# Substitutions in an antibody Fv designed against UPF0102 protein NY78_3972

The starting design was an antibody Fv, with a heavy chain (HC) and light chain (LC), modelled against a largely helical site on UPF0102 protein NY78_3972 from Desulfovibrionales. All structures and outcomes here were computed, and none was tested by experiment.

Target: MCAKHLDFGREGEACAEALLSAKGYVVVARNFSTRGGEVDLICRDGDTLVFVEVKARQAGSLARPDEAVTPAKRRKLVRAASAYLSEQDLWDRPCRFDVVAVVSTAGRLTATHLPDAFSLEDAGPAGQLYQPW

Starting design: VH: EVQLVESGGGLVQPGRSLRLSCTASGFKFSISLMSWVRQAPGKGLEWVAEIQSKSKNYHTEYAESVKGRFTISRDDSKSIVYLQMNSLRTEDTALYYCTRDDTEIDPSGSFDIGFMDVWGKGTTVTVSS VL: DIQMTQSPSSVSASVGDRVTITCRASQSIVKYLNWYQQKPGKAPKLLIYAADILASGVPSRFSGSGSGTDFTLTISSLQPEDFASYFCQQVLSYPSTFGGGTKVEME

In silico complex, binder last:
């Protein structure tokens, strides 16, 4: 739970980071981007690299954060992850994609961690582009 | 028909400035990613700079060799991309191409890939004493 | 930066020959690789994107293969209009980088 003044973009990411750190994850990068791809947080969970999408909204929003990783957003996350792995020479590490949903109610932020929200196999119809990883 | 026409090249001395223009027609310029690529005489291709559309807040990226000296910009009302080249060096001598970059989804649906599907004929920049 | 090493730098061939050009990335680029053809005095033209997908209007004698670090462009039966230079490009990571090119010339 995070309570700060209202700058929802930064506060949502800070709240997600605090939640993941409390679970023992180590944040290794923030707001990584490349042409056509971006990821909000990159963490380690032990030996596993975790690419995290942070979804924040105010209470009463029509969109549910846990439902909003569209096929297009999955492709952008995969692209950003692939660029990061190549730049850091980390292709030998296990990887996964997580979502942290952050809801603001009366200025208070509540975060929910959704581990393993999709796999590379789920990113496309065939799903076998990274074999072996 | 889709066209890109570069202009503004010429012979300049080291340390001087030059502005290239690229006039686009035949496609929806305002939503397109635009780039500059150069080719030194007898050499391969070098990516120089890119500029995103308005929906991406006109984000720019530069090759390290030109960062701080070159500025890419665009005027969507005129369908023109510019390359302002300051502090020119002899190694900037090249044919400069303007490109439109496009994106396709691979057949498996697993990733997007970008490529340069439209190229102009280029404009020559010669930096010499 | 991801360096792209292209080989050979040139090849002499005759009409009807099979020509193979290779491109190696210094780090994995998955399938984020394009191939371009450049005829003398002309701008490059896209041939293949995503390592192995032919661009619209490109003849089926062209094919691409590879994933990760090693990629090939193959011309199964060289035609007179195929004498040109060929370039690979990685588009995974900034800066985007090209191979040094392969000139295919008449024997």
């Amino acid at each position: 739970m995070c309570a700060k003044h209202l700058d929802f973009g930064r506060e949502g990411e800070a709240c997600a980071e605090a939640l993941l750190s409390a679970k023992g994850y180590v944040v290794v990068a923030r707001n990584f981007s490349t042409r056509g791809g971006e990821v909000d947080l990159i963490c380690r969970d032990g030996d596993t690299l975790v690419f995290v999408e942070v979804k924040a909204r105010q209470a009463g929003s029509l969109a549910r954060p846990d439902e909003a990783v569209t096929p297009a957003k999955r492709r952008k996350l995969v692209r950003a992850a692939s660029a990061y792995l190549s730049e850091q020479d980390l292709w030998d590490r296990p990887c996964r994609f997580d979502v942290v949903a952050v809801v603001s109610t009366a200025g208070r932020l509540t975060a929910t961690h959704l581990p393993d929200a999709f796999s590379l196999e789920d990113a496309g119809p065939a799903g076998q582009l990274y074999q072996p990883w | 028909e889709v066209q890109l026409v570069e202009s503004g090249g010429g012979l300049v001395q080291p340390g001087r400035s030059l502005r290239l223009s690229c006039t686009a027609s035949g496609f929806k310029f305002s939503i397109s990613l635009m780039s500059w690529v150069r080719q030194a005489p007898g050499k391969g291709l070098e990516w120089v700079a890119e500029i995103q559309s308005k929906s991406k807040n006109y984000h720019t990226e530069y090759a390290e060799s030109v960062k701080g000296r070159f500025t890419i910009s665009r005027d969507d009302s005129k369908s023109i991309v510019y390359l302002q080249m300051n502090s020119l060096r002899t190694e900037d001598t090249a044919l400069y191409y303007c490109t439109r970059d496009d994106t396709e989804i691979d057949p498996s649906g697993s990733f997007d890939i970008g490529f340069m599907d439209v190229w102009g004929k280029g404009t020559t920049v010669t930096v010499s004493s | 930066d991801i360096q792209m090493t292209q080989s050979p730098s040139s090849v002499s061939a005759s009409v009807g020959d099979r020509v193979t050009i290779t491109c190696r990335a210094s780090q994995s680029i998955v399938k984020y690789l394009n191939w371009y053809q450049q005829k003398p005095g002309k701008a490059p033209k896209l041939l293949i994107y995503a390592a192995d997908i032919l661009a619209s209007g490109v003849p089926s004698r062209f094919s691409g293969s590879g994933s990760g670090t090693d990629f090939t462009l193959t011309i199964s039966s060289l035609q007179p209009e195929d004498f040109a230079s060929y370039f690979c490009q990685q588009v995974l990571s900034y800066p985007s980088t090209f191979g040094g090119g392969t000139k295919v010339e008449m024997e």

Numbering runs sequentially along each chain. HC E50 and D101 formed salt bridges with target R35, a loop residue also touched by HC L33 and LC Y94. HC I105 and D112 lay against target R75, with D112 pairing with its charge. LC Y32 and the backbone of LC V91 met target R79. LC L92 rested on target S82 and A83, and LC S28 and V30 on target W91.

## Round 1

The substitutions were S to D at LC position 28, Y to R at LC 32 and L to I at LC 92. The variant's predicted grip was far looser than that of the start, which remained the reference, the best design so far.

No reliable pose emerged. Arginine replaced a ring lying against target R79, so charge repulsion was plausible, but its effect could not be separated from the others.

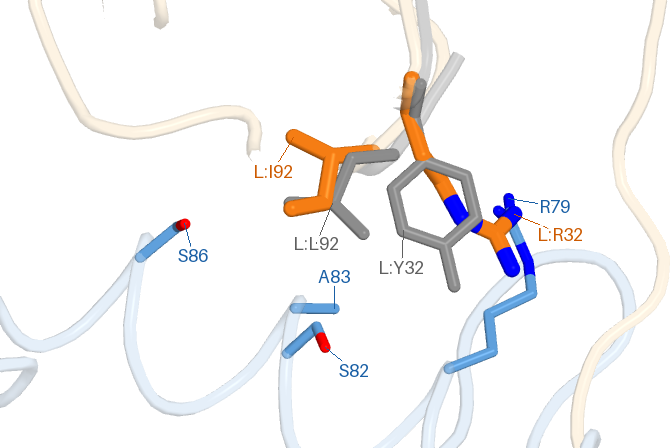
LC L92I and Y32R laid onto the earlier pose near target R79, S82, A83 and S86, with old side chains gray, new ones orange and target residues blue. These views use one predicted model apiece and draw its polar contacts as dashes; the description keeps to bonds found in a majority of the models.

## Round 2

D to I at HC position 112 and L to Y at LC 92, versus the reference: a large predicted binding advantage to the reference.

The variant could not be placed confidently. Isoleucine could not reproduce the salt bridge to target R75, and tyrosine may have crowded target S82 and A83.

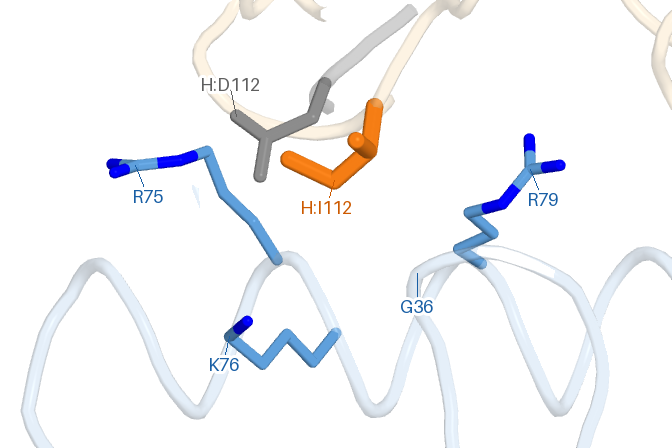
HC D112I laid onto the earlier pose near target R75, K76 and R79.

## Round 3

Following D to W at HC position 101, Q to S at LC 27 and S to K at LC 93, the modelled complex was far less stable.

Its geometry was uncertain. Likely costs were losing an acid paired with target R35 and putting a long lysine where serine had hydrogen-bonded to target E87.

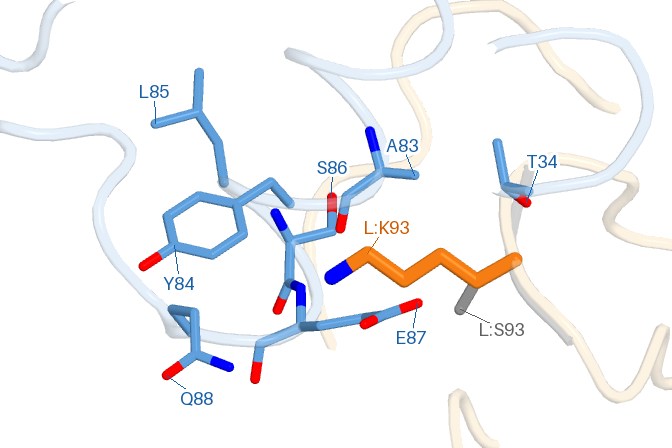
LC S93K laid onto the earlier pose near target T34, S86 and E87.

## Round 4

With S to G at HC position 110, F to K at HC 111 and V to I at LC 30 engineered in, the target was predicted to find the Fv a far looser partner.

The new contacts were unresolved. Both HC residues had only grazed target R75, but lysine may have repelled it, and glycine may have loosened the loop.

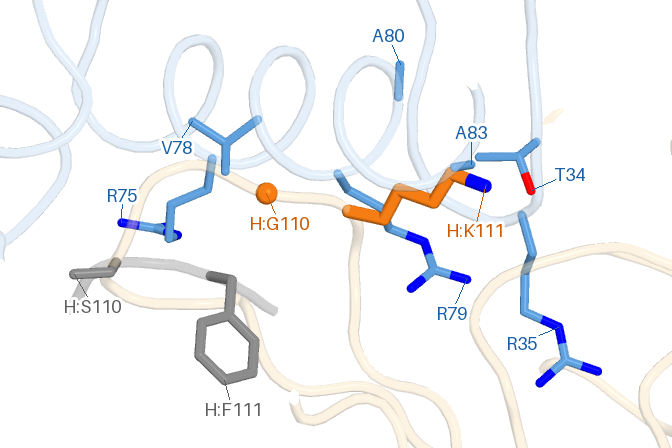
HC S110G and F111K laid onto the earlier pose near target R75, V78 and R79.

## Round 5

The verdict on F to K at HC position 111 with L to F at LC 92 was much poorer predicted binding.

Without a dependable pose, the suspects were again a positive charge near target R75 and a bulky ring against target S82 and A83.

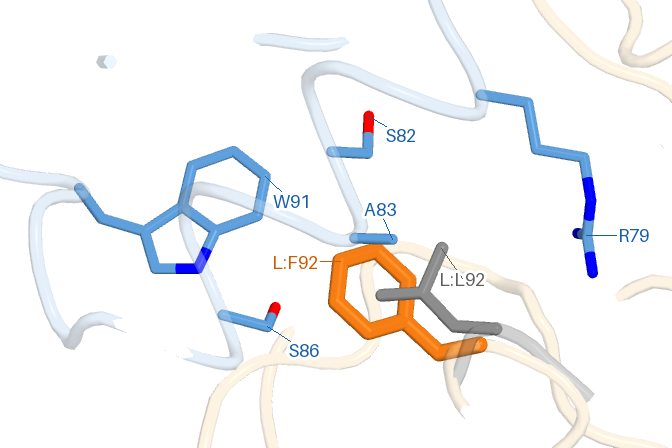
LC L92F laid onto the earlier pose near target S82, A83 and W91.

## Round 6

L to S at LC position 92 and Y to E at LC 94, applied together, yielded a far looser predicted binder.

No clear placement resulted. Glutamate might have paired with target R35, but any such gain apparently did not repay losing leucine against the helix and tyrosine against target T34 and R35.

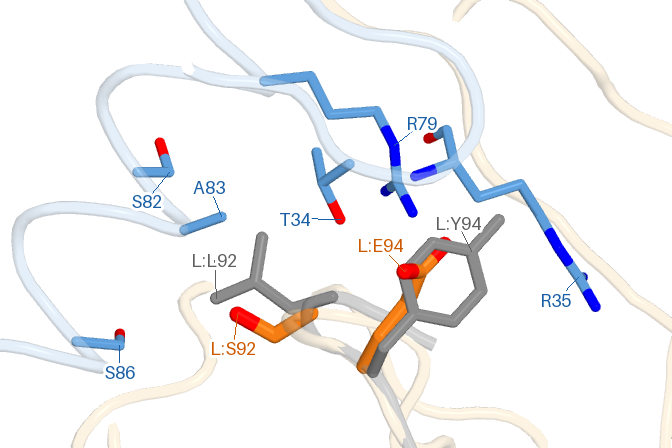
LC L92S and Y94E laid onto the earlier pose near target T34, R35, S82 and A83.

## Round 7

With G to Y at HC position 109 and Y to V at LC 94, the computed grip was far looser than before.

The pose was again uncertain. Valine probably covered less of target T34 and R35, while tyrosine may not have fitted where glycine had skimmed target R75.

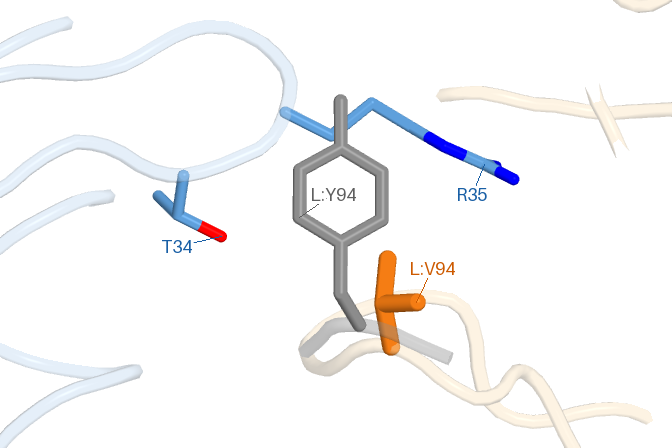
LC Y94V with target T34 and R35.

## Round 8

S to V at HC position 108, Q to N at LC 27 and S to W at LC 28, versus the reference: roughly a tie in predicted binding.

LC N27 gained a hydrogen bond to the backbone of target S86. LC W28 kept serine's contacts and reached target P132 and W133, while HC 108 stayed peripheral. The added contacts brought no evident benefit, and the start remained the reference.

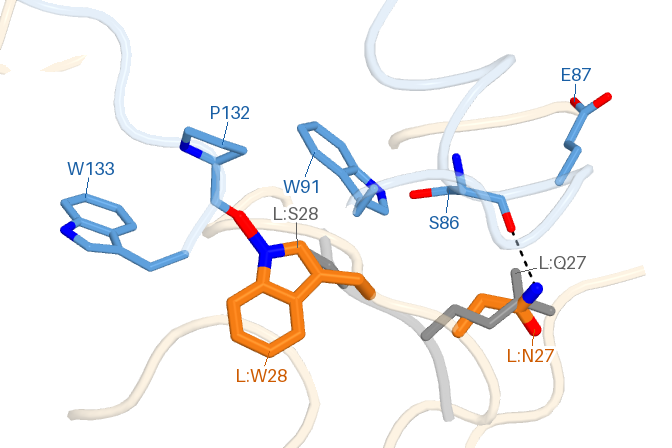
LC S28W and Q27N with target S86, W91, P132 and W133.

## Round 9

Following I to L at HC position 105 and V to A at LC 91, the complex was predicted to be far less stable.

No trustworthy pose explained so large a loss from such modest changes. Both removed beta-branched side chains, which may have shaped the packing on target R75 and the backbone hydrogen bond to target R79.

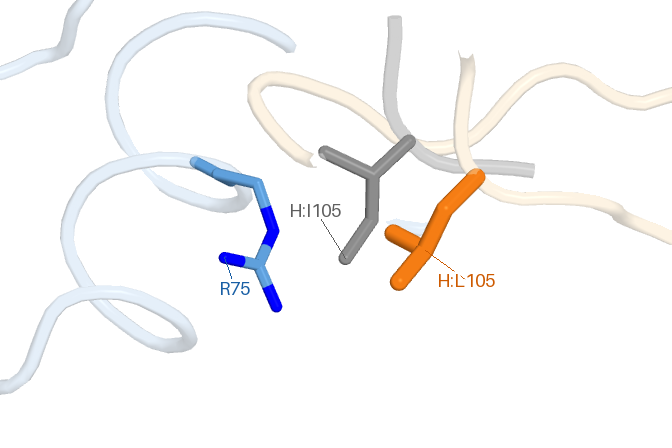
HC I105L with target R75.

## Round 10

With S to L at HC position 110 and G to E at HC 114 built in, the target was expected to find the Fv a far tighter partner. This variant became the reference.

Where serine had made only glancing contact, leucine nestled against target R74, L120 and A123. Where glycine had made no lasting contact, glutamate lay along target R35 and formed a salt bridge with R79. HC F111 also settled onto target V78 and A126. Both nonpolar burial and charge pairing plausibly helped, though neither was tested alone.

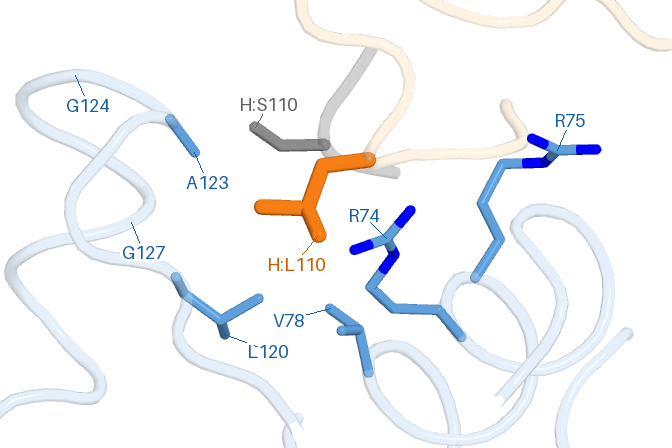
HC S110L with target R74, L120 and A123.

## Round 11

The bottom line on D to E at HC position 101, F to Y at HC 111 and S to V at LC 96 was improved predicted binding. All were carried forward.

HC E101 retained the salt bridge to target R35, and LC V96 packed against that arginine, which serine had merely brushed. Target R35 also gained a salt bridge from HC E114 and a hydrogen bond from the LC V91 backbone. HC Y111 stayed on target V78. Fuller enclosure of the arginine was a likely explanation.

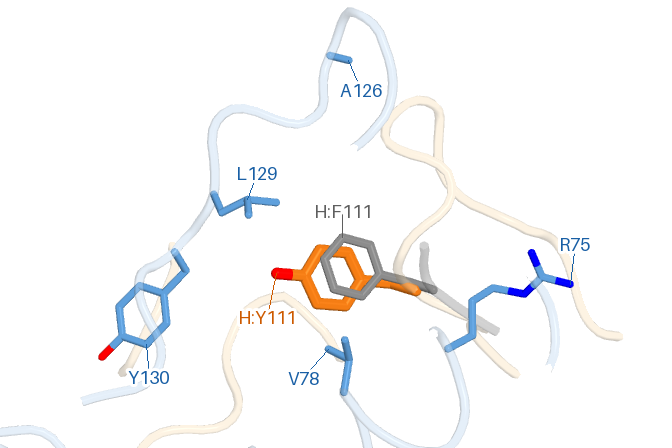
HC F111Y with target V78, A126 and L129.

## Round 12

I to K at HC position 105, D to W at HC 112 and Q to L at LC 27, applied to the new reference, yielded a far looser predicted binder.

Lysine brought a like charge beside target R75, and tryptophan kept the packing there but lost the salt bridge. LC V91 also lost its hydrogen bond to target R35, whereas LC 27 still touched target S86. Poorer charge complementarity probably dominated.

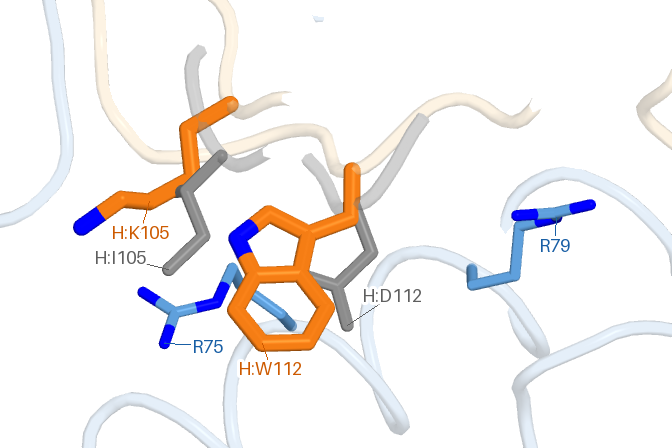
HC D112W and I105K with target R75 and R79.

## Round 13

With Y to L at HC position 111 and V to Y at LC 91, the modelled grip was looser than the reference's.

Leucine scarcely reached target V78. LC Y91 lay against target R79 but lost the backbone hydrogen bond to R35, and HC D112 and E114 each lost a contact with these arginines. The new ring may have displaced its neighbours.

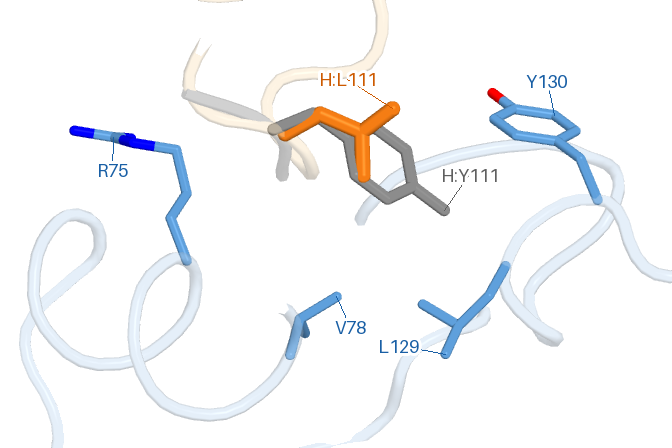
HC Y111L with target R75, V78 and L129.

## Round 14

Y to I at HC position 111 and Y to E at LC 32, versus the reference: the predicted binding advantage went to the reference.

LC E32 gained a salt bridge to target R79, and HC I111 touched target V78 and Y130. However, the pose shifted: HC L110 left target L120, HC D112 lost its packing on target R75, and HC E114 lost its bridge to target R35. These losses apparently outweighed the gains.

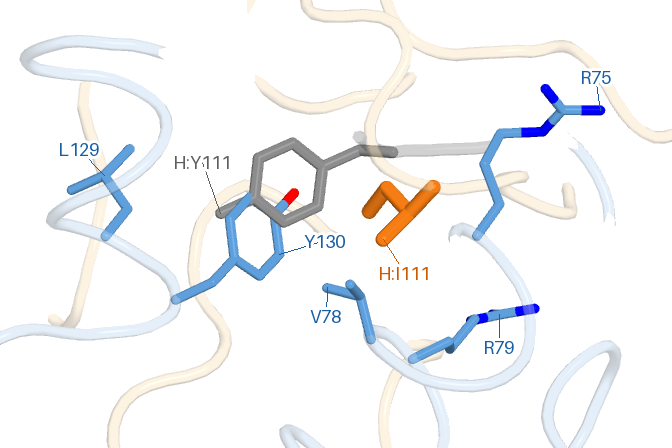
HC Y111I with target V78, R79 and Y130.

## Round 15

Following I to S at HC position 31 and K to I at LC 31, the modelled complex was more stable, and both substitutions were kept.

Neither position contacted the target consistently before or after, so the contacts did not explain the gain.

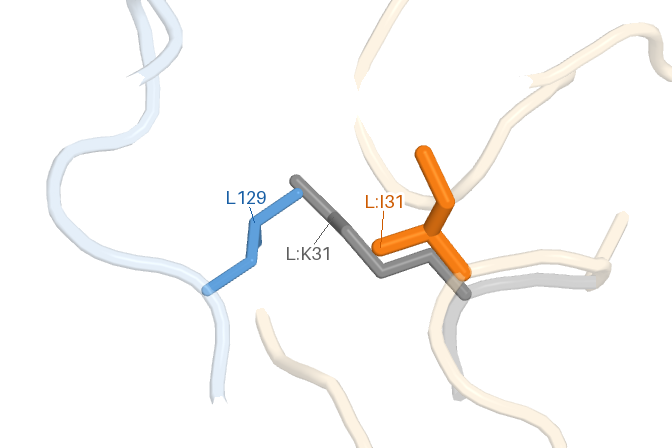
LC K31I with target L129.

## The resulting design and the target's preferences

The round 15 variant was the best overall, with far better predicted binding than the start. It carried HC S31, E101, L110, Y111 and E114, and LC I31 and V96.

Final design: VH: EVQLVESGGGLVQPGRSLRLSCTASGFKFSSSLMSWVRQAPGKGLEWVAEIQSKSKNYHTEYAESVKGRFTISRDDSKSIVYLQMNSLRTEDTALYYCTREDTEIDPSGLYDIEFMDVWGKGTTVTVSS VL: DIQMTQSPSSVSASVGDRVTITCRASQSIVIYLNWYQQKPGKAPKLLIYAADILASGVPSRFSGSGSGTDFTLTISSLQPEDFASYFCQQVLSYPVTFGGGTKVEME

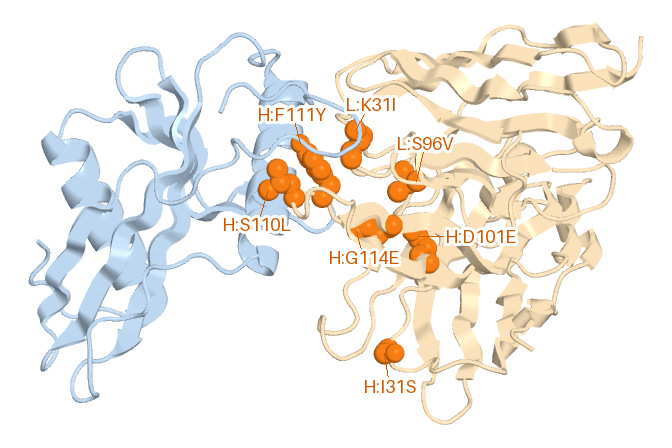
The final complex, with the target pale blue, the binder pale orange and side chains differing from the start as orange spheres.

The predictions favored surrounding the target's arginines with both negative charge and close packing. Acids at HC 50, 101, 112 and 114 paired with target R35 or R79, while HC I105 covered target R75, LC Y32 covered R79, and LC Y94 and V96 covered R35. They also favored leucine at HC 110 against target L120, an aromatic ring at HC 111 against target V78, and retaining LC V91 and L92.

The predictions argued against lysine near target R75, removing acids at HC 101 or 112, and replacing the tyrosines at LC 32 or 94, even with glutamate. Because substitutions always came in groups, each single-position preference remained an inference.